# Substitutions in a minibinder against a DUF4157 domain

The target was a DUF4157 domain-containing protein from Acidimicrobiia, or possibly one domain of it. Its binding site combined an arginine-rich helical surface, bearing an exposed tryptophan, with a neighboring strand and loops. The binder was a 92-residue miniprotein.

Target sequence: MTGLAGGGEGRSGRGGGRGRRRRWQPMWVERADDHVIWVGGPVPPGAAGWTLGSLVIVRRRFASHQLLLAHEAEHVRQWREKGVVGFLAWYLAGYLRGRLLGYNHGAAYRRIPAEIQADWRSRRATGMGATGSPCSG

Starting binder: MSFYFEGELTEEDREYLKGPKKMTPEQKKALKKFLKKLKKGTVTDEDAEELMEVMGFRKGGYNFYVKFMDILTDSSMSRDEKVKILEGFLDL

The predicted pose of the binder on its target:
């Protein structure tokens, strides 16, 4: 162990079971090993979810969307590896590069390296293609 | 941040998916480099991410981004099948 304090205390899943039973509520919180998921919290227009550090926020209708949740979990990893300033700089630089090349918002967003990385790694991890279909094999 | 992929494609998505059927020399070079590693079984996540960035950053290249993402992440295809399909794109 030389980089992260990987042998330290992990986040407990103590609230996980309670969160699974709150589908009738407008919002609730679920816990994963290294992040927290706020279902029903505020999400920017045009997005299904987003990540701030170790906090993942998703719209209620996407609470069980495996590919989306895997995608946001990759952003949790990116935040952790680059730190707050490093991630924000990397993310914004990617977006601005796209805008300077003449792409509109949606096209620039799709070309952000952080988004491409999250897209690739989430699909590889879940076995789902671009359509989101599970790979049942 | 996750984009809405469920249901409707945006007008911009549809326009980029209608892009040229032919890869640029830069895209072909990136695919050739990637295929050499794929054949040897030495591809890393970083290699795939680099390929996808090259495909997505060229105007008209988003079509290749979507197709290559689907092919490469399909666990029902063998490595050899993926290589054969991707090599076919070099002939366009």
């Amino acid at each position: 162990m030389t980089g992260l304090a990987g042998g330290g205390e992990g986040r407990s899943g103590r609230g996980g079971g309670r969160g699974r039973r709150r589908r009738w509520q407008p919002m609730w919180v679920e816990r994963a090993d290294d992040h927290v998921i706020w279902v029903g919290g505020p999400v920017p227009p045009g997005a299904a979810g987003w990540t701030l550090g170790s906090l993942v926020i998703v719209r209620r209708r996407f609470a069980s969307h495996q590919l989306l949740l895997a995608h946001e979990a990759e952003h949790v990893r990116q935040w952790r590896e680059k730190g707050v300033v490093g991630f924000l700089a990397w993310y914004l630089a990617g977006y601005l590069r796209g805008r300077l090349l003449g792409y509109n918002h949606g096209a620039a967003y799709r070309r952000i390296p952080a988004e491409i990385q999250a897209d690739w790694r989430s699909r590889r991890a879940t076995g789902m293609g671009a359509t989101g279909s599970p790979c049942s094999g | 941040m996750s984009f809405y992929f469920e249901g409707e494609l945006t007008e911009e998505d549809r326009e980029y998916l209608k892009g040229p059927k032919k890869m640029t020399p830069e895209q072909k070079k990136a695919l050739k480099k990637f295929l050499k590693k794929l054949k040897k079984g030495t591809v890393t996540d970083e290699d795939a991410e680099e390929l996808m960035e090259v495909m997505g950053f060229r105007k008209g290249g988003y079509n290749f981004y979507v197709k290559f993402m689907d092919i490469l992440t399909d666990s029902s295809m063998s490595r050899d099948e993926k290589v054969k399909i991707l090599e076919g794109f070099l002939d366009l």

Every structure and outcome described here was computed, and none was measured. Each round applied a pair of substitutions to the working design, the best binder so far, and compared the result with it.

## Round 1: Y4W/E6D

Y4→W/E6→D altered the binder's N-terminal loop, where Y4 grazed target A48 and F62, and E6 rested against F62. With these substitutions applied, predicted binding went down, and the pair was dropped.

The binder shifted: W4 lay against target L67, D6 only brushed G46, and binder M1 and S2 lost backbone hydrogen bonds to target H75 and A48. Losing those bonds may have outweighed the new packing.

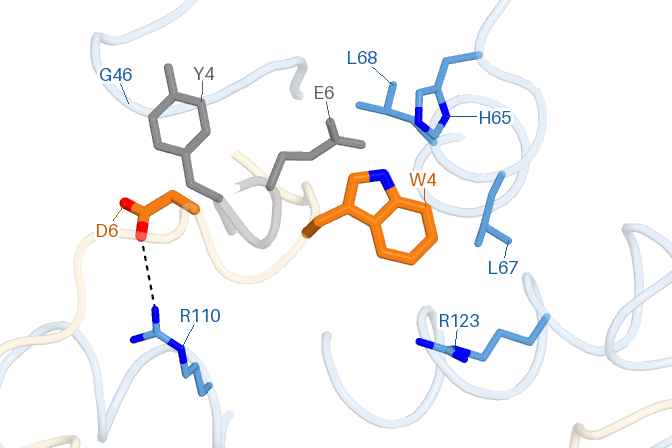
Y4→W/E6→D near target G46, L67 and L68, with the old binder overlaid on the new pose (old side chains gray, new ones orange, target residues blue). These views use one predicted model apiece and draw its polar contacts as dashes; a bond that most other predictions lack is treated as absent in the text.

## Round 2: F3Y/Y62E

F3→Y/Y62→E replaced a loop residue touching target Y109 and a helix 4 residue touching R110. According to the model, the pair decreased binding, so it was not kept.

The binder adopted a different pose, with Y3 against target A47, W50 and Y109, and E62 forming a salt bridge with R97. These contacts looked favorable and did not explain the decline.

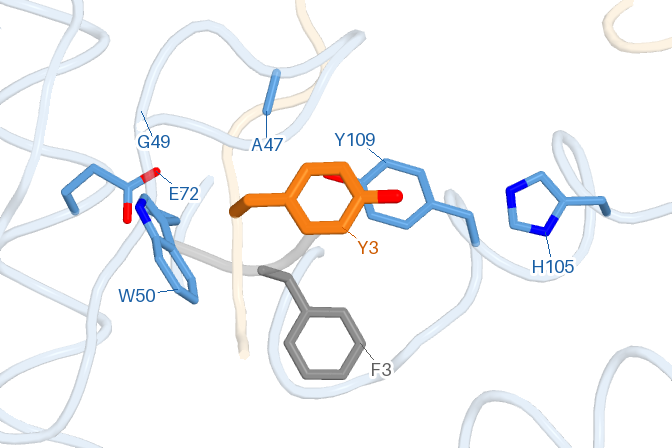
F3→Y near target A47, W50 and Y109, with the old binder overlaid on the new pose.

## Round 3: E12S/D45E

Before E12→S/D45→E, binder E12 hydrogen-bonded to target N104, while D45 in helix 3 hydrogen-bonded to W120 and formed a salt bridge with R124. The modelled variant was seemingly a far weaker binder and was discarded.

It could not be placed reliably on the target. Glutamate retains aspartate's charge but reaches farther, which may have spoiled the fit at position 45, although E12→S could also have contributed.

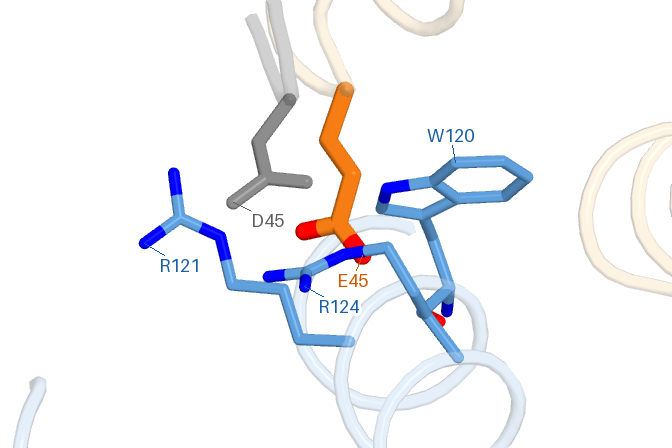
D45→E, overlaid on the earlier pose, near target W120, R121 and R124.

## Round 4: F3Q/L72M

F3→Q/L72→M changed residues lying against target Y109 and W120, respectively. When the pair was modelled, the complex was strongly destabilized, and the working design stood.

Both new side chains kept those partners, but binder Y16 and F57 lost contacts with target Y103, and T73 left W120. Polar glutamine and flexible methionine may have seated the binder less well.

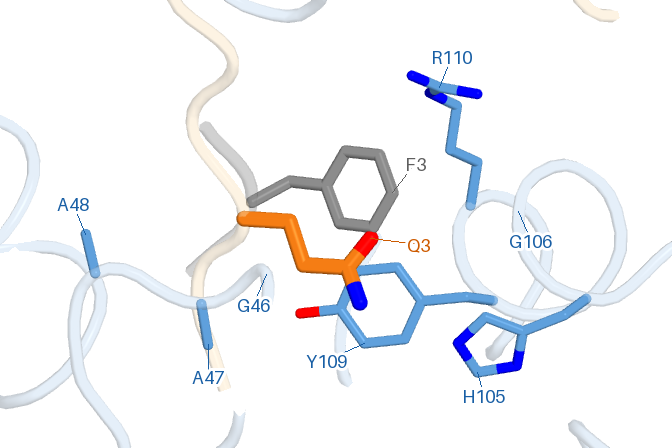
F3→Q near target A47 and Y109.

## Round 5: F57M/L72I

F57→M/L72→I involved W120's partner again, along with loop residue F57, which nestled among target R97, L101 and R111 and bonded through its backbone to Y103. Predicted binding came out far weaker than for the working design, which was retained.

No dependable pose emerged. Isoleucine branches close to the backbone and may have fitted poorly in helix 4, but the two effects could not be separated.

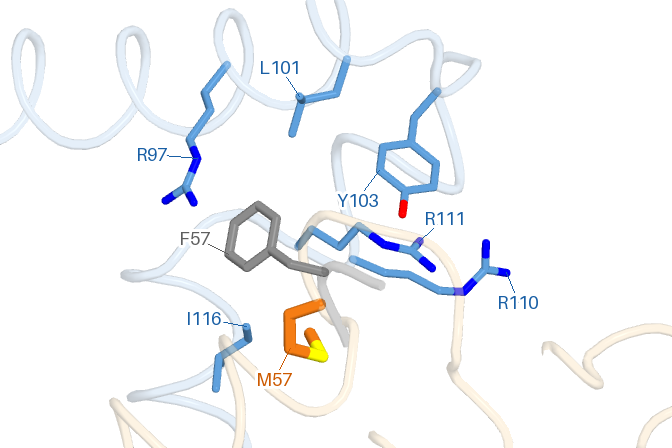
F57→M, overlaid on the earlier pose, near target R97, L101, Y103 and R111.

## Round 6: S2Y/E49N

S2→Y/E49→N replaced a serine hydrogen-bonded to target A48, G49 and E72, and a glutamate that lay on Q117 and W120 and paired with R121. The substitutions severely compromised predicted affinity and were rejected.

The model left the binder's position uncertain. Neutral asparagine cannot form the salt bridge, and tyrosine may have crowded the N-terminal contact.

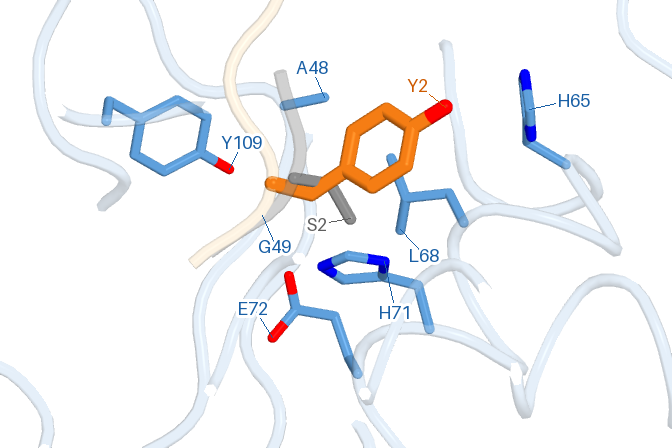
S2→Y near target A48, G49, L68 and E72.

## Round 7: M52V/F57Y

Before M52→V/F57→Y, binder M52 only skimmed target I116, and F57 sat among R97, L101 and R111. With the pair applied, predicted binding fell sharply, so the working design remained.

Again, no trustworthy pose was found. Valine is a poor helix former, and tyrosine's hydroxyl may have been hard to accommodate near target L101.

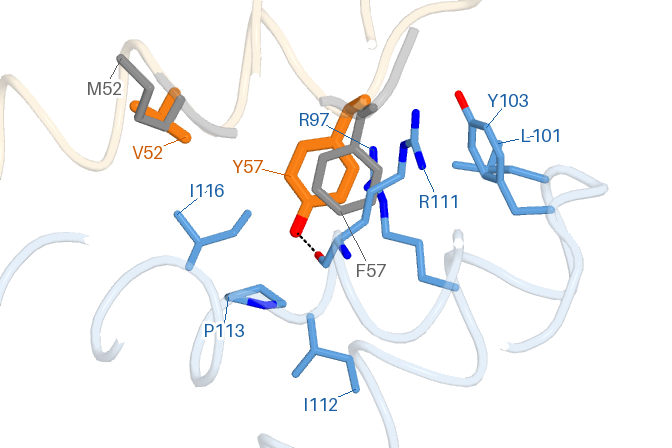
M52→V/F57→Y near target R97, L101, R111 and I116.

## Round 8: G56A/T73L

G56→A/T73→L changed a helix 3 glycine whose backbone bonded to target R111 and a helix 4 threonine touching W120 and R123. According to the model, binding increased, and this variant became the working design.

A56 kept the backbone bond, and L73 extended its packing to target R124, although binder M1 and S2 lost some contacts. Leucine probably covered the tryptophan and the arginines' aliphatic stems better, while alanine may have steadied its helix. Either could account for the gain.

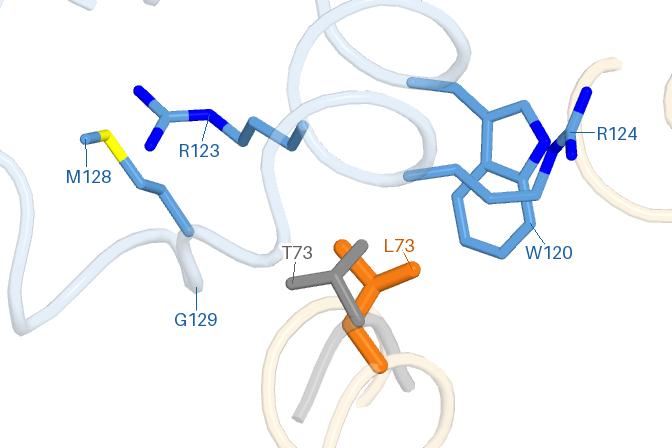
T73→L near target W120, R123 and R124.

## Round 9: L17Y/F57M

L17→Y/F57→M combined a loop position lacking any persistent target contact with the phenylalanine beside target R97, L101 and R111. The modelled variant was seemingly a stronger binder, and both substitutions were carried forward.

Y17 found no stable partner, and M57 kept target R97, R111 and the Y103 bond but lost L101, so the contacts did not explain the gain. Methionine's acceptability here cast suspicion on L72→I in round 5, though the background had changed.

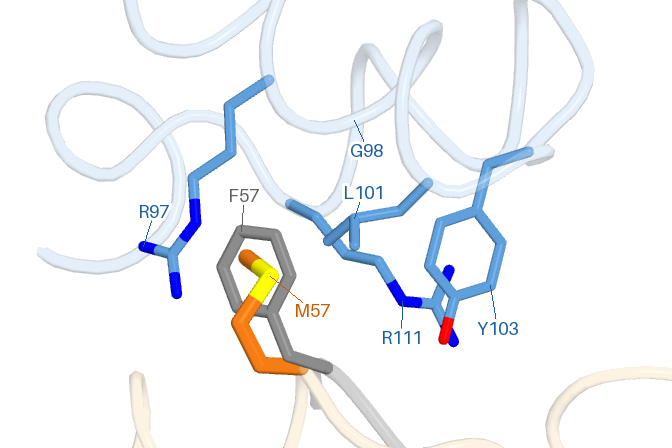
F57→M near target R97, L101, Y103 and R111.

## Round 10: S2W/L72T

S2→W/L72→T replaced a serine now touching target H75 and Y91, and the leucine on W120. When the pair was modelled, the complex was destabilized, and neither substitution was kept.

Binder W2 lay instead against target L67, L68 and H71, while T72 still touched W120. The bulky ring may have displaced the N-terminus, and threonine offered less nonpolar surface than leucine.

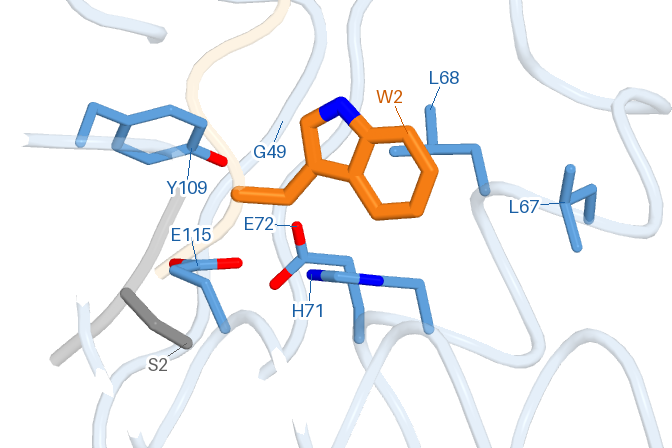
S2→W near target L67, L68, H71 and E72, with the old binder overlaid on the new pose.

## Round 11: F3W/Y16W

F3→W/Y16→W enlarged two aromatics: binder F3 lay against target P44, A47 and Y109, and Y16 grazed R111. Predicted binding came out about equal to that of the working design, which stayed in place.

W3 reproduced phenylalanine's contacts, and W16 reached target Y103. The extra ring area apparently added little.

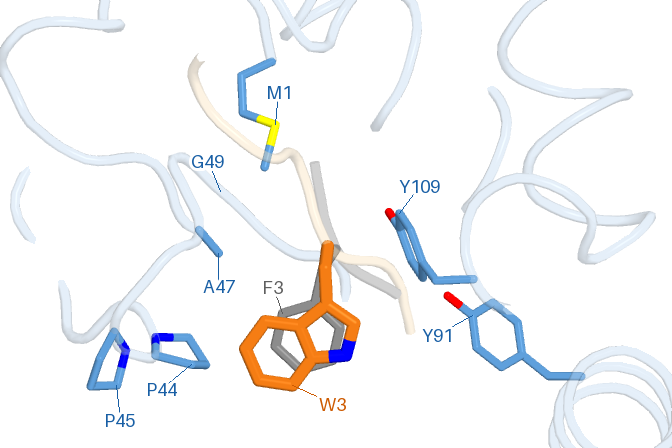
F3→W near target P44, A47 and Y109.

## Round 12: S2P/Y65V

Before S2→P/Y65→V, binder S2 touched target H75 and Y91, while Y65 rested on I116 and hydrogen-bonded to D119. The substitutions spared predicted affinity without improving it and were not adopted.

P2 added packing on target F87 and a backbone bond with T51, whereas V65 had no lasting contact. Gain and loss may have cancelled, or neither position mattered much.

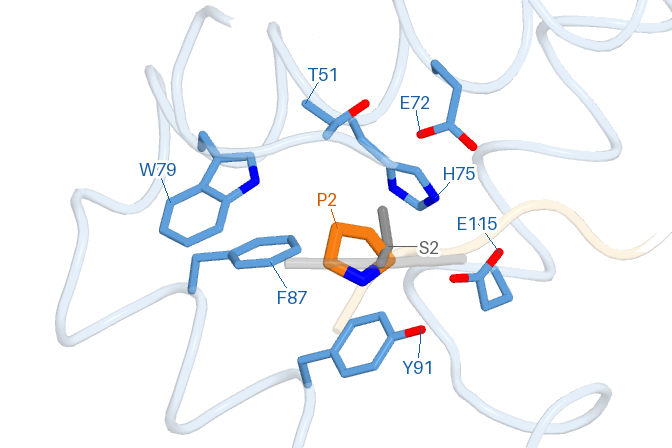
S2→P near target T51, H75, F87 and Y91.

## Round 13: A48G/D70R

A48→G/D70→R altered a binder alanine against target W120 and an aspartate hydrogen-bonded to T131 and the A130 backbone. With these applied, predicted binding dropped steeply, and the pair was discarded.

G48 hardly reached W120, binder D45 lost its hold on the same ring, and R70 touched A130 without the hydrogen bonds. Glycine may have loosened helix 3, and arginine could not replace aspartate as a hydrogen-bond acceptor.

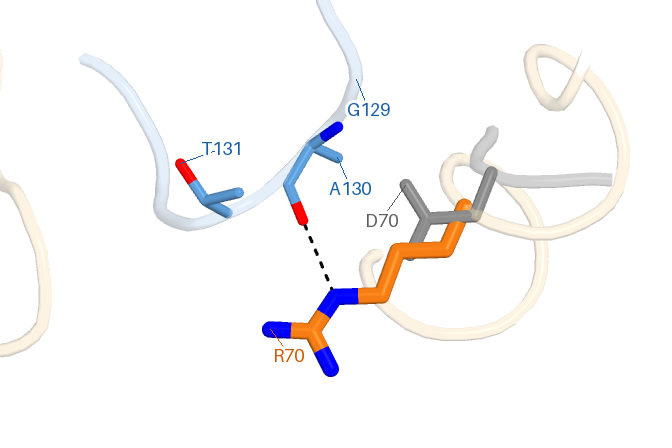
D70→R near target G129, A130 and T131.

## Round 14: Y4F/E53D

Binder Y4 touched target L68 and H71 and bonded to the G49 backbone before Y4→F/E53→D, while E53 lay on P113 and I116 and bonded to Q117. According to the model, the pair left binding essentially unaffected, so the working design stood.

F4 made a backbone bond to target Y109 instead. D53 kept I116 and paired with R97, while binder E49 took up a bond to Q117. These exchanges seemed to balance.

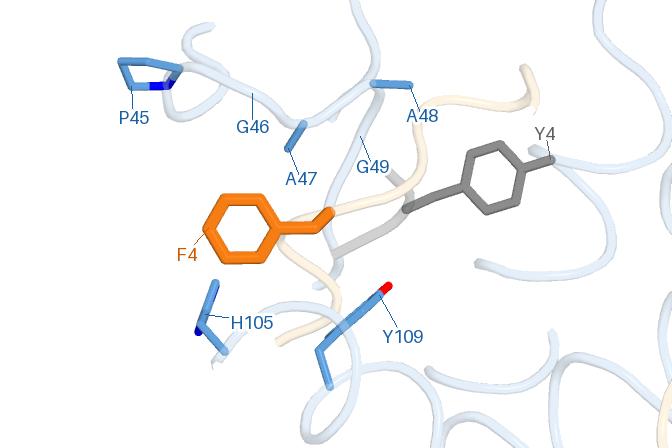
Y4→F near target A47, G49 and Y109.

## Round 15: M57F/Y65R

M57→F/Y65→R changed the methionine touching target R97, R111 and Y103, and the tyrosine contacting I116 and D119. The modelled variant was seemingly a stronger binder and became the working design.

The restored F57 packed against target R97, L101, Y103 and R111. R65 lay along I116 and hydrogen-bonded to the R110 backbone, and binder D45 gained a salt bridge with R121. Broader ring packing and arginine's reach were both plausible causes.

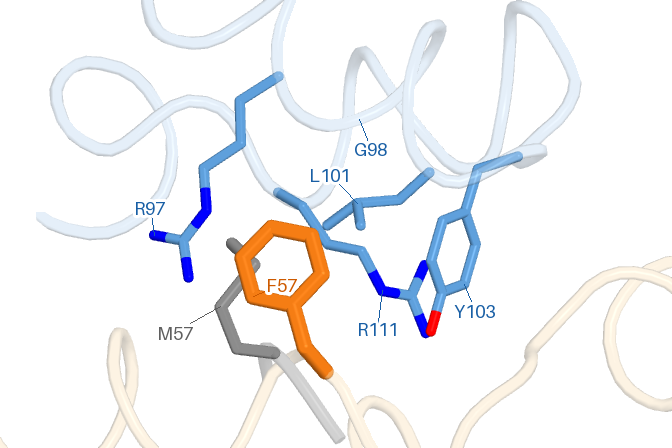
M57→F near target R97, L101, Y103 and R111.

## Round 16: E50A/N63M

E50→A/N63→M altered positions in helices 3 and 4 that had no consistent target contact. When the pair was modelled, the complex was essentially unaffected, and the substitutions were set aside.

Neither new side chain engaged the target, which probably explained the indifference.

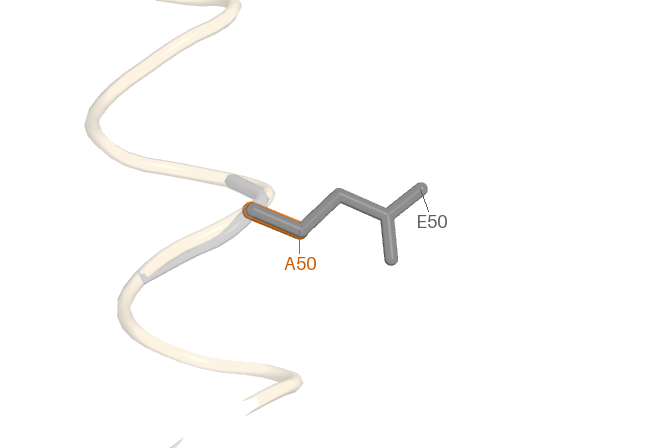
E50→A, with no target residue close enough to be drawn.

## Round 17: G7R/E12K

G7→R/E12→K put positive charges where the binder only brushed target P134 and N104. Predicted binding came out about level with the working design, which was retained.

Neither residue found a lasting partner. Tolerance of a charge reversal at position 12 suggested that D45→E had been the costlier substitution in round 3, albeit in a different background.

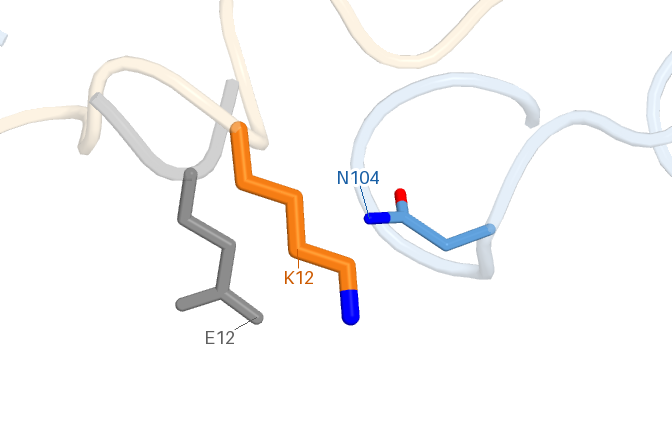
E12→K near target N104.

## Round 18: E6D/Y17R

Before E6→D/Y17→R, binder E6 grazed target F62 and P134, and Y17 grazed Y103. The substitutions left predicted affinity about the same and were not kept.

D6 formed a salt bridge with target R61, and R17 made no regular contact. An exposed ion pair competes with water, which may explain the lack of benefit.

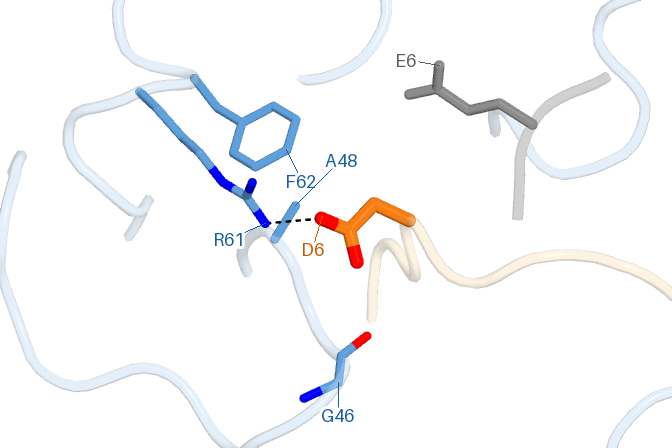
E6→D near target R61 and F62, with the old binder overlaid on the new pose.

## The final design

The best design was that of round 15, carrying L17→Y/G56→A/Y65→R/T73→L, with F57 restored. It was predicted to bind far better than the starting design, and its interface was modelled with confidence.

Final binder: MSFYFEGELTEEDREYYKGPKKMTPEQKKALKKFLKKLKKGTVTDEDAEELMEVMAFRKGGYNFRVKFMDILLDSSMSRDEKVKILEGFLDL

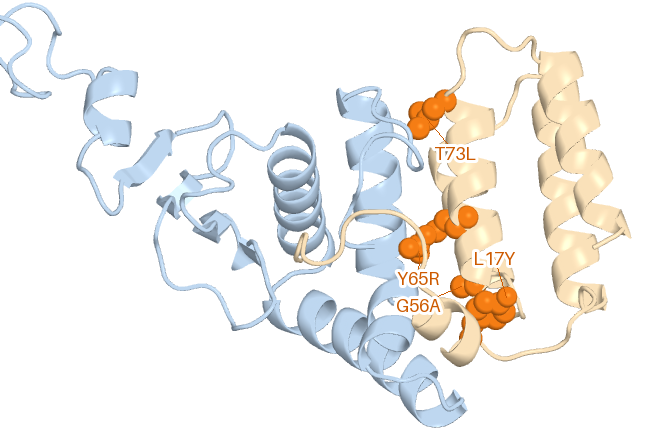
The final complex, with the target pale blue, the binder pale orange and side chains that differ from the start as orange spheres.

## What the target wants from a binder

Because substitutions came in pairs, individual preferences remained inferences. The predictions favored nonpolar cover for target W120, supplied by binder A48, M52, M69, L72 and L73. Leucine suited both 72 and 73, and every pair that replaced L72 fared worse.

Around this patch, they favored acidic binder residues: D45, E46 and E49 facing target R121 and R124, and D70 accepting hydrogen bonds from A130 and T131. They also favored alanine at binder position 56, phenylalanine or methionine at 57 beside target R97 and R111, and arginine at 65 reaching across I116 to the R110 backbone.

The modelled results argued against lengthening binder D45, neutralizing E49, reversing D70's charge, or placing glycine at 48, valine at 52, tyrosine at 57 or a large aromatic at 2. The binder's N-terminus changed partners readily, and new contacts there brought no predicted gain.